# Fitting a minibinder to a YokE-like PH domain

A phenylalanine on a helix near the N terminus marked the site on the target, a YokE-like PH domain-containing protein from Nitrososphaeria. Beside it lay strands bearing nonpolar and charged side chains. The structures and binding effects described here were all computed rather than measured.

Target sequence: MPLRDFLVPEEQVKYICRRDIEYANKKYDLFITNKRIVLYRESGIFNKSEDVVCEKIERLQGLEYKEKGGLLNLAKISINGGIKLDIKGPSKEVRNMFKILECLINSK

Starting binder sequence: DEALFELELGGGEVIRISADFTEREAERAKRRIKRVIRKSRLSKKDAEQLMLIYIILALALQEIRRERQ

Modelled complex:
């Protein structure tokens, strides 16, 4: 599959969080663009491996937000679409994710 | 010949990715992008755009390797 099939014209980054984001019990970097959500993880030092999880904004159906509270001020967002993404992180970052995704879903 | 992505950085350096890339060229591009992000003083916009291209290249490589399975 050629690279052009992965590039989306006028794709712009809307949000990046590269710390304390957890998906599937592993730490990921999270990117939100006007077209998709991307979770990226790189592991290993010598034999590096990468994991990329991607979901299109157009496929999103709903968002759920839960504040965990407590000393760490953690929260969780459940993103329902073609796949379900359960993402944990600091409350501030998760609130930002929720706001940005809500705007993107409502503006199509 | 045709570029899928071209970004001119503030120092005049240009990052260019062709439409007809190989797996080897994609890996090379990823290494160059990672070096530029680490070593260069980039605007927020340029850094974000390079990071986006980096993860899209990673996604493309993941798909190519999966199809080979």
């Amino acid at each position: 599959m050629p690279l052009r099939d992965f590039l989306v014209p006028e794709e712009q980054v809307k949000y990046i969080c590269r710390r304390d984001i957890e998906y599937a019990n592993k730490k990921y970097d999270l990117f939100i663009t006007n077209k998709r959500i991307v979770l990226y993880r790189e592991s290993g030092i010598f034999n590096k491996s990468e994991d990329v999880v991607c979901e299109k904004i157009e496929r999103l159906q709903g968002l759920e937000y839960k504040e965990k509270g407590g000393l760490l001020n953690l929260a969780k967002i459940s993103i329902n679409g073609g796949i379900k993404l359960d993402i944990k992180g600091p409350s501030k970052e998760v609130r930002n994710m929720f706001k940005i995704l809500e705007c993107l879903i409502n503006s199509k | 010949d045709e570029a899928l992505f071209e970004l001119e950085l503030g120092g005049g350096e240009v990052i260019r990715i062709s439409a007809d890339f190989t797996e080897r060229e994609a890996e090379r591009a990823k290494r160059r992008i990672k070096r530029v992000i680490r070593k260069s003083r980039l605007s927020k916009k340029d850094a974000e755009q390079l990071m986006l291209i980096y993860i899209i290249l990673a996604l493309a490589l993941q798909e190519i390797r999966r199809e080979r399975q």

The 69-residue binder laid its second helix across that phenylalanine, target Phe6, and the neighboring strands, while its first helix supplied salt bridges. Each round mutated the current lead, meaning the best design up to that point.

## 1. Isoleucine in place of Met51

Versus the starting design, the variant with isoleucine in place of Met51 was probably the weaker binder. From the second helix, methionine had reached target Arg18 and Phe31. Isoleucine kept only Phe31, and binder Leu52 lost target Thr33. The shorter, branched side chain apparently lacked the reach, and the mutation was dropped.

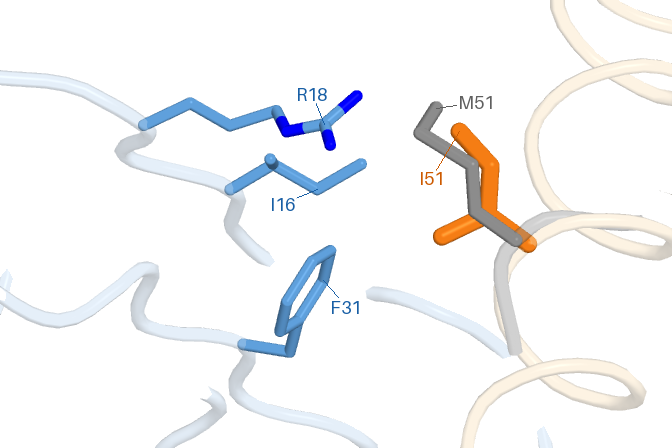
Binder Met51 (gray) and its isoleucine replacement (orange), with target Ile16, Arg18 and Phe31 (blue). Throughout, dashed lines are the polar contacts of just the one model drawn; only those that persist from model to model count as bonds in the text.

## 2. Histidine in place of Glu48, methionine in place of Gln62

With histidine in place of Glu48 and methionine in place of Gln62, the binder was expected to bind more weakly than the current lead. Both sat on the second helix. Histidine preserved contact with target Val13 and Ile16. Methionine lay along target Glu50, Asp51 and Val52 but could not make glutamine's hydrogen bond to the Val52 backbone. That loss may have mattered, though neither mutation was tested alone. Both were discarded.

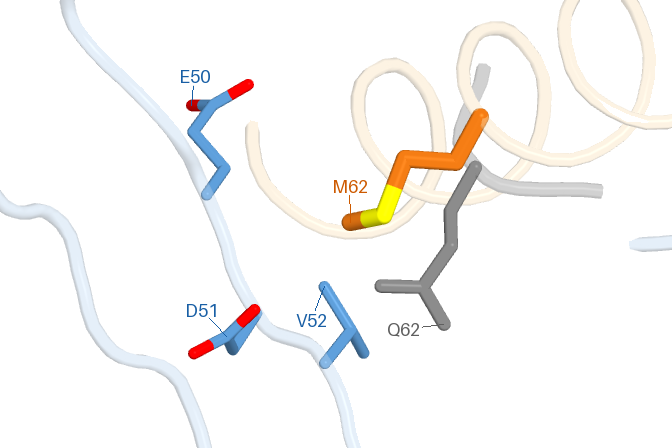
Methionine in place of binder Gln62, with target Glu50, Asp51 and Val52.

## 3. Arginine in place of Lys30

Arginine in place of Lys30 was predicted to be unfavorable for binding. Either side chain made a salt bridge from the first helix to target Glu50. Elsewhere, binder Gln49 gained a hydrogen bond to the backbone of target Glu11, binder Ile55 shifted from target Val38 to Val52, and binder Gln62 lost its hold on Val52. The rearrangement perhaps cost more than it returned, and lysine stayed.

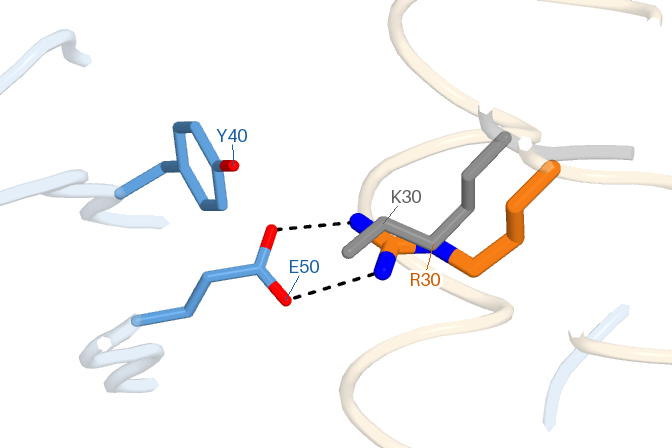
Arginine in place of binder Lys30, with target Tyr40 and Glu50.

## 4. Methionine in place of Phe21, asparagine in place of Leu52

Versus the current lead, the variant with methionine in place of Phe21 and asparagine in place of Leu52 was predicted to be by far the weaker binder. No reliable bound arrangement emerged. Binder Phe21, in a loop, had rested on target Leu3, while binder Leu52, in the second helix, had met target Glu11, Val13 and Thr33. Burying a polar amide could have been costly, but this round could not separate the mutations. Neither was kept.

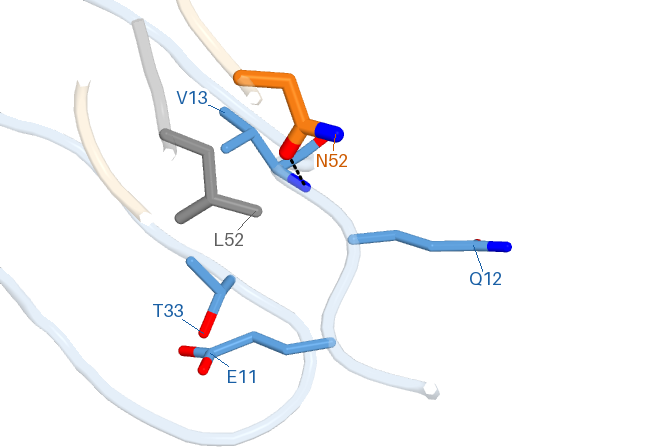
Asparagine in place of binder Leu52, with target Glu11, Gln12, Val13 and Thr33.

## 5. Histidine in place of Tyr54, alanine in place of Ile55

The variant with histidine in place of Tyr54 and alanine in place of Ile55 was expected to show stronger binding than the current lead. Histidine leaned on target Tyr40 as tyrosine had, and alanine retained target Phe31 and Tyr40 while giving up Val38. Binder Leu4 lost target Leu3, but binder Leu52 gained target Phe31, binder Ile17 reached target Leu7, and binder Asp20 formed a salt bridge with target Arg4.

Smaller side chains midway along the second helix may have let the binder seat better. The credit belonged to the pair, which passed into the new lead.

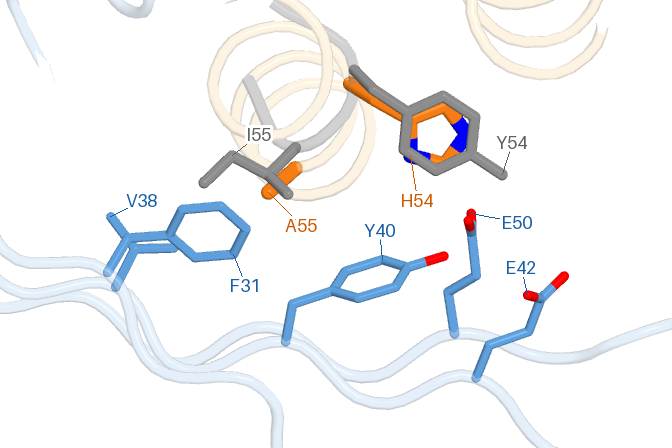
Histidine and alanine in place of binder Tyr54 and Ile55, with target Phe31, Val38 and Tyr40.

## 6. Isoleucine in place of Ala60

Isoleucine in place of Ala60 was computed to be unfavorable for binding. Alanine, on the second helix, had touched only target Phe6. Isoleucine added target Leu3 and Leu7, but the salt bridge from binder Asp20 to target Arg4 disappeared. The extra bulk possibly crowded the target's helix, and alanine was retained.

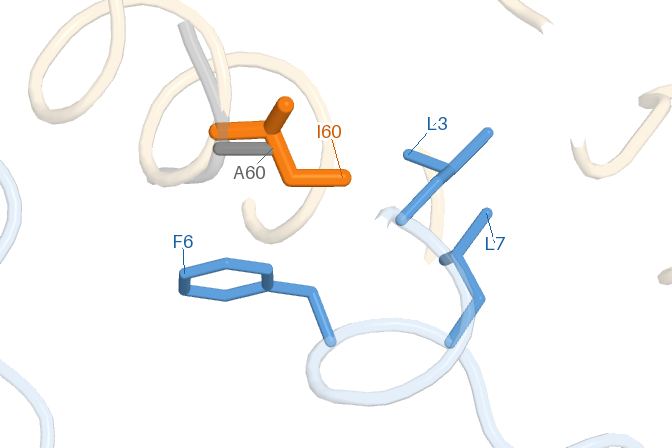
Isoleucine in place of binder Ala60, with target Leu3, Phe6 and Leu7.

## 7. Methionine in place of Phe21

Versus the current lead, the variant with methionine in place of Phe21 was predicted to be the stronger binder. In the lead, this loop phenylalanine had contacted target Leu3 and Leu7. Methionine kept Leu3, and its backbone formed a hydrogen bond with that of target Met1. Binder Glu23 also met Met1, binder Leu4 regained target Leu3, and binder Glu2 replaced Asp20 as the partner of target Arg4.

A flexible side chain plausibly let the loop settle against the target's N terminus, and this variant became the lead. The result also pointed to asparagine as the problem in round 4, although the background differed.

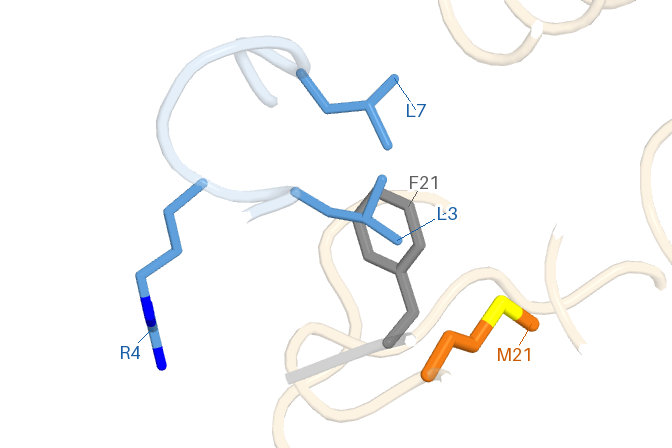
Methionine in place of binder Phe21, with target Leu3, Arg4 and Leu7.

## 8. Glutamine in place of Lys45 and Leu59

With glutamine in place of both Lys45 and Leu59, binding was expected to be much weaker than the current lead's. The variant could not be placed reliably on the target and was dropped. Of these second-helix residues, Lys45 had made no lasting contact, whereas Leu59 had nestled among target Phe6, Val52 and Cys54, making its loss the likelier cause.

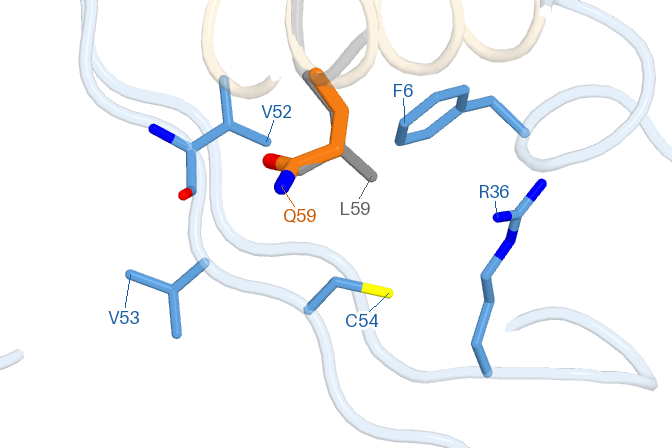
Glutamine in place of binder Leu59, overlaid on the earlier pose, with target Phe6, Arg36, Val52, Val53 and Cys54.

## 9. Valine in place of Leu61

Valine in place of Leu61 was predicted to be neutral for binding. Both side chains reached target Met1 from the second helix. Binder Ile64 lost Met1, binder Leu57 gained target Leu3, and binder Glu27 came near the like-charged target Glu50. These shifts seemed to balance, and the lead stood.

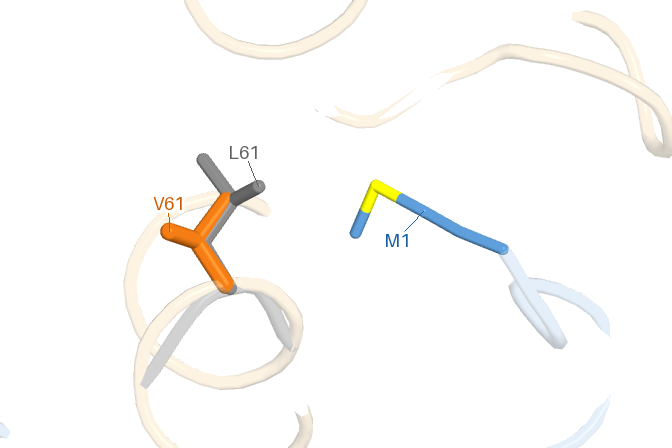
Valine in place of binder Leu61, with target Met1.

## 10. Leucine in place of Ile56

Versus the current lead, the variant with leucine in place of Ile56 was modelled as about an equally good binder. From the middle of the second helix, isoleucine had spanned target Phe6, Leu7, Arg36 and Val38. Leucine held only Leu7 and Arg36, while binder Leu57 gained target Leu3 and binder Glu23 lost target Met1. A nonpolar side chain of the same size apparently sufficed, but isoleucine stayed.

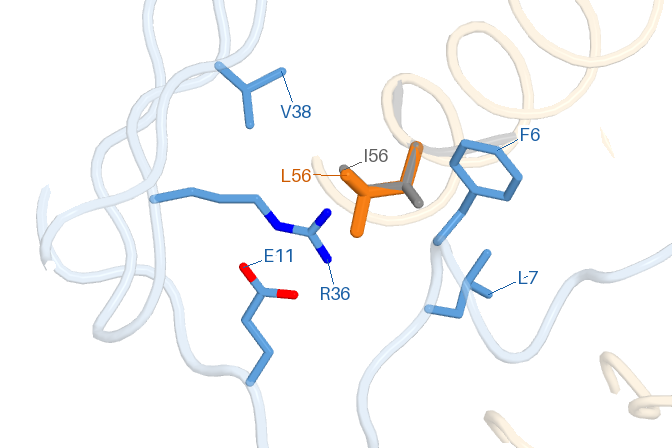
Leucine in place of binder Ile56, with target Phe6, Leu7, Arg36 and Val38.

## 11. Glutamine in place of Leu59

Glutamine in place of Leu59, alone, was expected to give far weaker binding than the current lead. Leucine had fitted between Phe6 on the target's helix and Val52 and Cys54 on its strand, and with glutamine no convincing complex formed. This isolated the mutation suspected in round 8. An amide there would presumably shed water without finding good hydrogen-bond partners. Leucine remained.

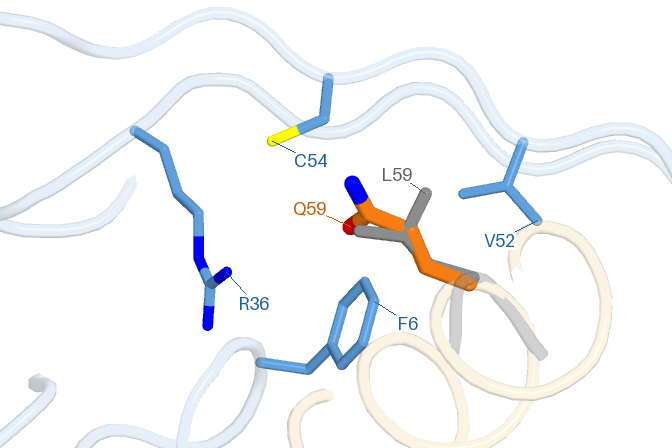
Glutamine in place of binder Leu59, overlaid on the earlier pose, with target Phe6, Arg36, Val52 and Cys54.

## 12. Glutamate in place of Ala47, glutamine in place of Leu59

Glutamate in place of Ala47 with glutamine in place of Leu59 was predicted to be highly unfavorable for binding. The binder's placement was again uncertain, and the pair was rejected. Ala47, on the second helix, had lacked any steady target contact, and a charge there evidently could not offset losing leucine beside target Phe6.

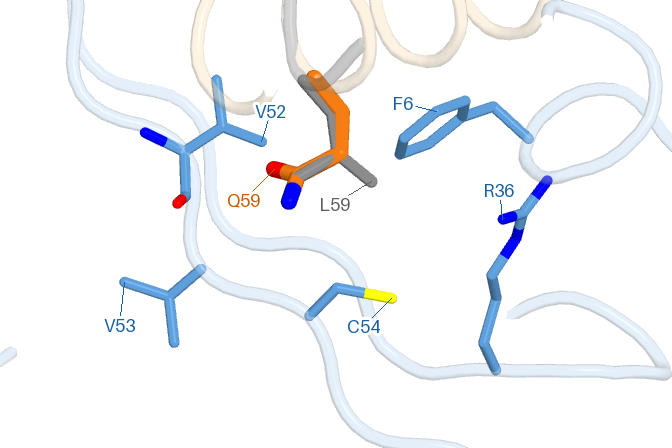
Glutamine in place of binder Leu59, set on the earlier pose near target Phe6, Val52 and Cys54.

## 13. Leucine in place of Ile56, glutamine in place of Leu59

Versus the current lead, the variant with leucine in place of Ile56 and glutamine in place of Leu59 was computed to be much the weaker binder. Both original residues had touched target Phe6, and the variant found no dependable bound position. Rounds 10 and 11 suggested that glutamine was enough to explain this. The lead was unchanged.

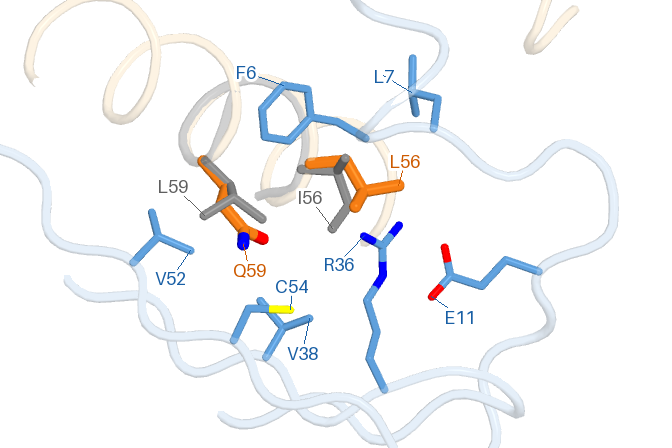
Leucine and glutamine in place of binder Ile56 and Leu59, overlaid on the earlier pose, with target Phe6, Leu7, Val38, Val52 and Cys54.

## 14. Glutamine in place of Lys45, leucine in place of Ile56

The variant with glutamine in place of Lys45 and leucine in place of Ile56 was expected to bind on par with the current lead. Glutamine merely grazed target Gln12, where lysine had had no steady partner, and leucine again gave up target Phe6 and Val38. Binder position 45 thus appeared peripheral. Neither mutation was adopted.

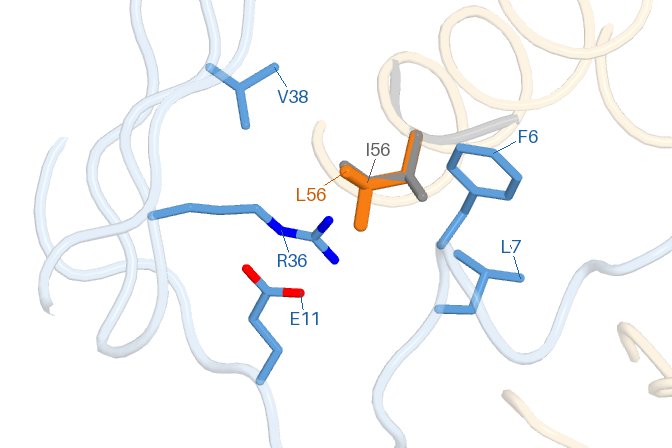
Leucine in place of binder Ile56, near target Phe6, Leu7, Glu11, Arg36 and Val38.

## 15. Alanine in place of Glu48, glutamine in place of Leu59

Alanine in place of Glu48 with glutamine in place of Leu59 was modelled as strongly unfavorable for binding. Position 48 let go of target Val13 and Ile16, and position 59 of target Phe6, Val52 and Cys54. Binder His54 and Ala58 also left target Tyr40, so the disturbance ran along the second helix. Glutamine was again the likely cause, and the pair was discarded.

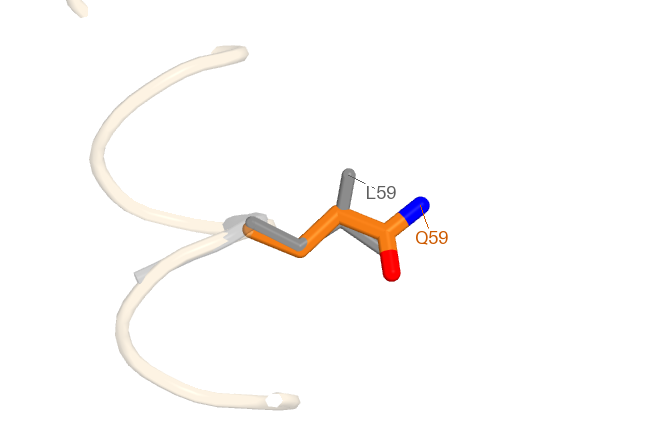
Glutamine in place of binder Leu59, with the old binder overlaid on the new pose and no target residue near enough to draw.

## 16. Methionine in place of Thr22, tyrosine in place of Glu48

Versus the current lead, the variant with methionine in place of Thr22 and tyrosine in place of Glu48 was predicted to be a far weaker binder. It yielded no trustworthy complex and was set aside. Binder Thr22, in a loop, had only brushed target Met1, while binder Glu48 had lain against target Val13 and Ile16. An aromatic ring may have been too large there, but a disturbed loop was also possible.

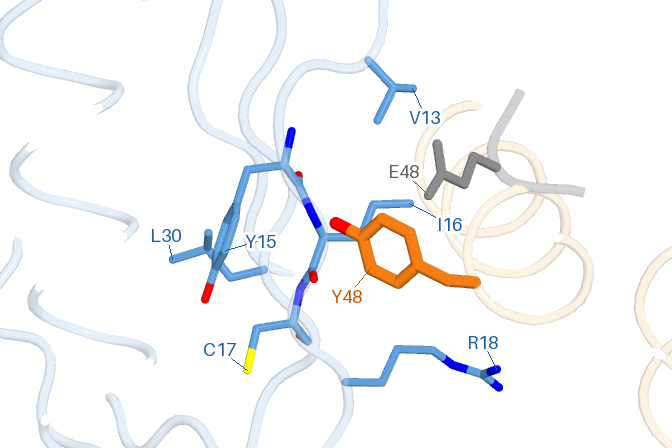
Tyrosine in place of binder Glu48, overlaid on the earlier pose, with target Val13, Tyr15, Ile16 and Arg18.

## 17. Tyrosine in place of Ser18

Tyrosine in place of Ser18 was expected to leave binding level with the current lead's. From the binder's second strand, either residue only skimmed target Leu3, so the ring presumably had little to engage. Serine was kept.

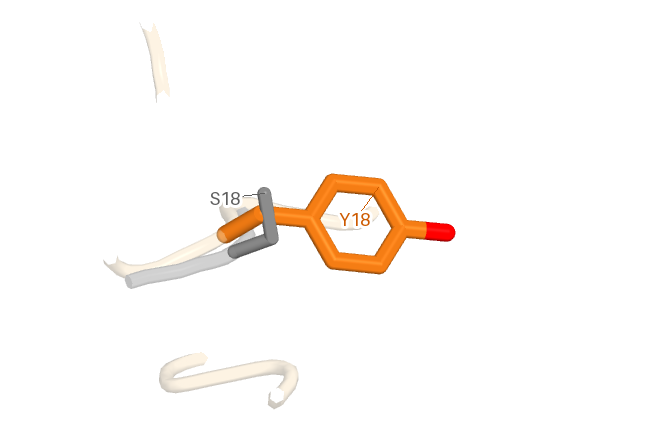
Tyrosine in place of binder Ser18, with no target residue near enough to draw.

## 18. Alanine in place of Glu48, leucine in place of Ile56

Alanine in place of Glu48 with leucine in place of Ile56 was computed to be neutral for binding. Alanine still touched target Val13 and Ile16, suggesting that glutamate's charge was dispensable, and leucine again kept target Leu7 and Arg36. Binder His54 and Ala58 lost target Tyr40. Gains elsewhere perhaps compensated, including binder Leu52 against target Val38 and a hydrogen bond from binder Gln62 to the backbone of target Glu50. The pair was not carried forward.

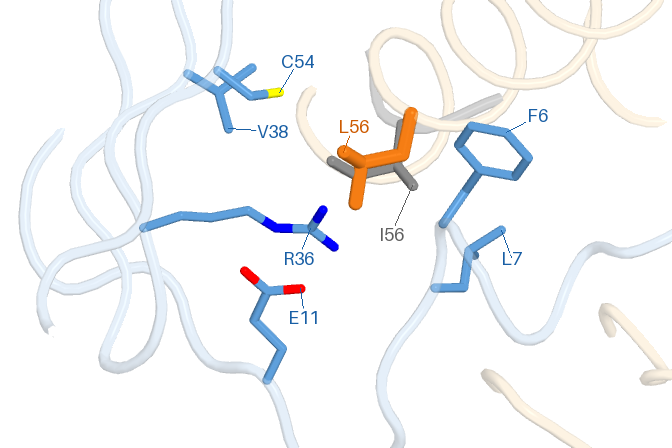
Leucine in place of binder Ile56, with target Phe6, Leu7, Arg36, Val38 and Cys54.

## The final design and the target's preferences

The best design came from round 7 and was predicted to bind far more strongly than the start. It carried methionine in place of Phe21, histidine in place of Tyr54 and alanine in place of Ile55.

Final binder sequence: DEALFELELGGGEVIRISADMTEREAERAKRRIKRVIRKSRLSKKDAEQLMLIHAILALALQEIRRERQ

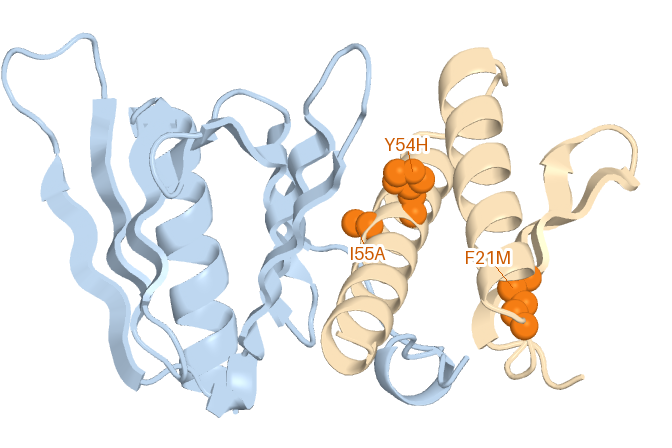
The final complex, with the target pale blue, the binder pale orange and the side chains that differ from the start as orange spheres.

The predictions favored a largely nonpolar face on the binder's second helix. Its clearest requirement was Leu59, against target Phe6, Val52 and Cys54. Binder Leu52, over target Val13 and Phe31, probably played a similar part. Position 56 accepted isoleucine or leucine, and position 51 preferred methionine's reach toward target Arg18. Modest size was favored alongside these, with alanine at 60 facing target Phe6 and the His54 and Ala55 pair facing target Tyr40.

At the edges, the predictions favored binder Met21 beside the target's N terminus, lysine at 30 opposite target Glu50 and, less certainly, glutamine at 62 to bond with the target's backbone. Binder positions 18, 45 and 61 tolerated the replacements tried. The models argued most strongly against polar glutamine at 59, plainly against isoleucine at 51 or 60 and arginine at 30, and, from paired mutations only, against asparagine at 52 and tyrosine at 48 combined with methionine at 22.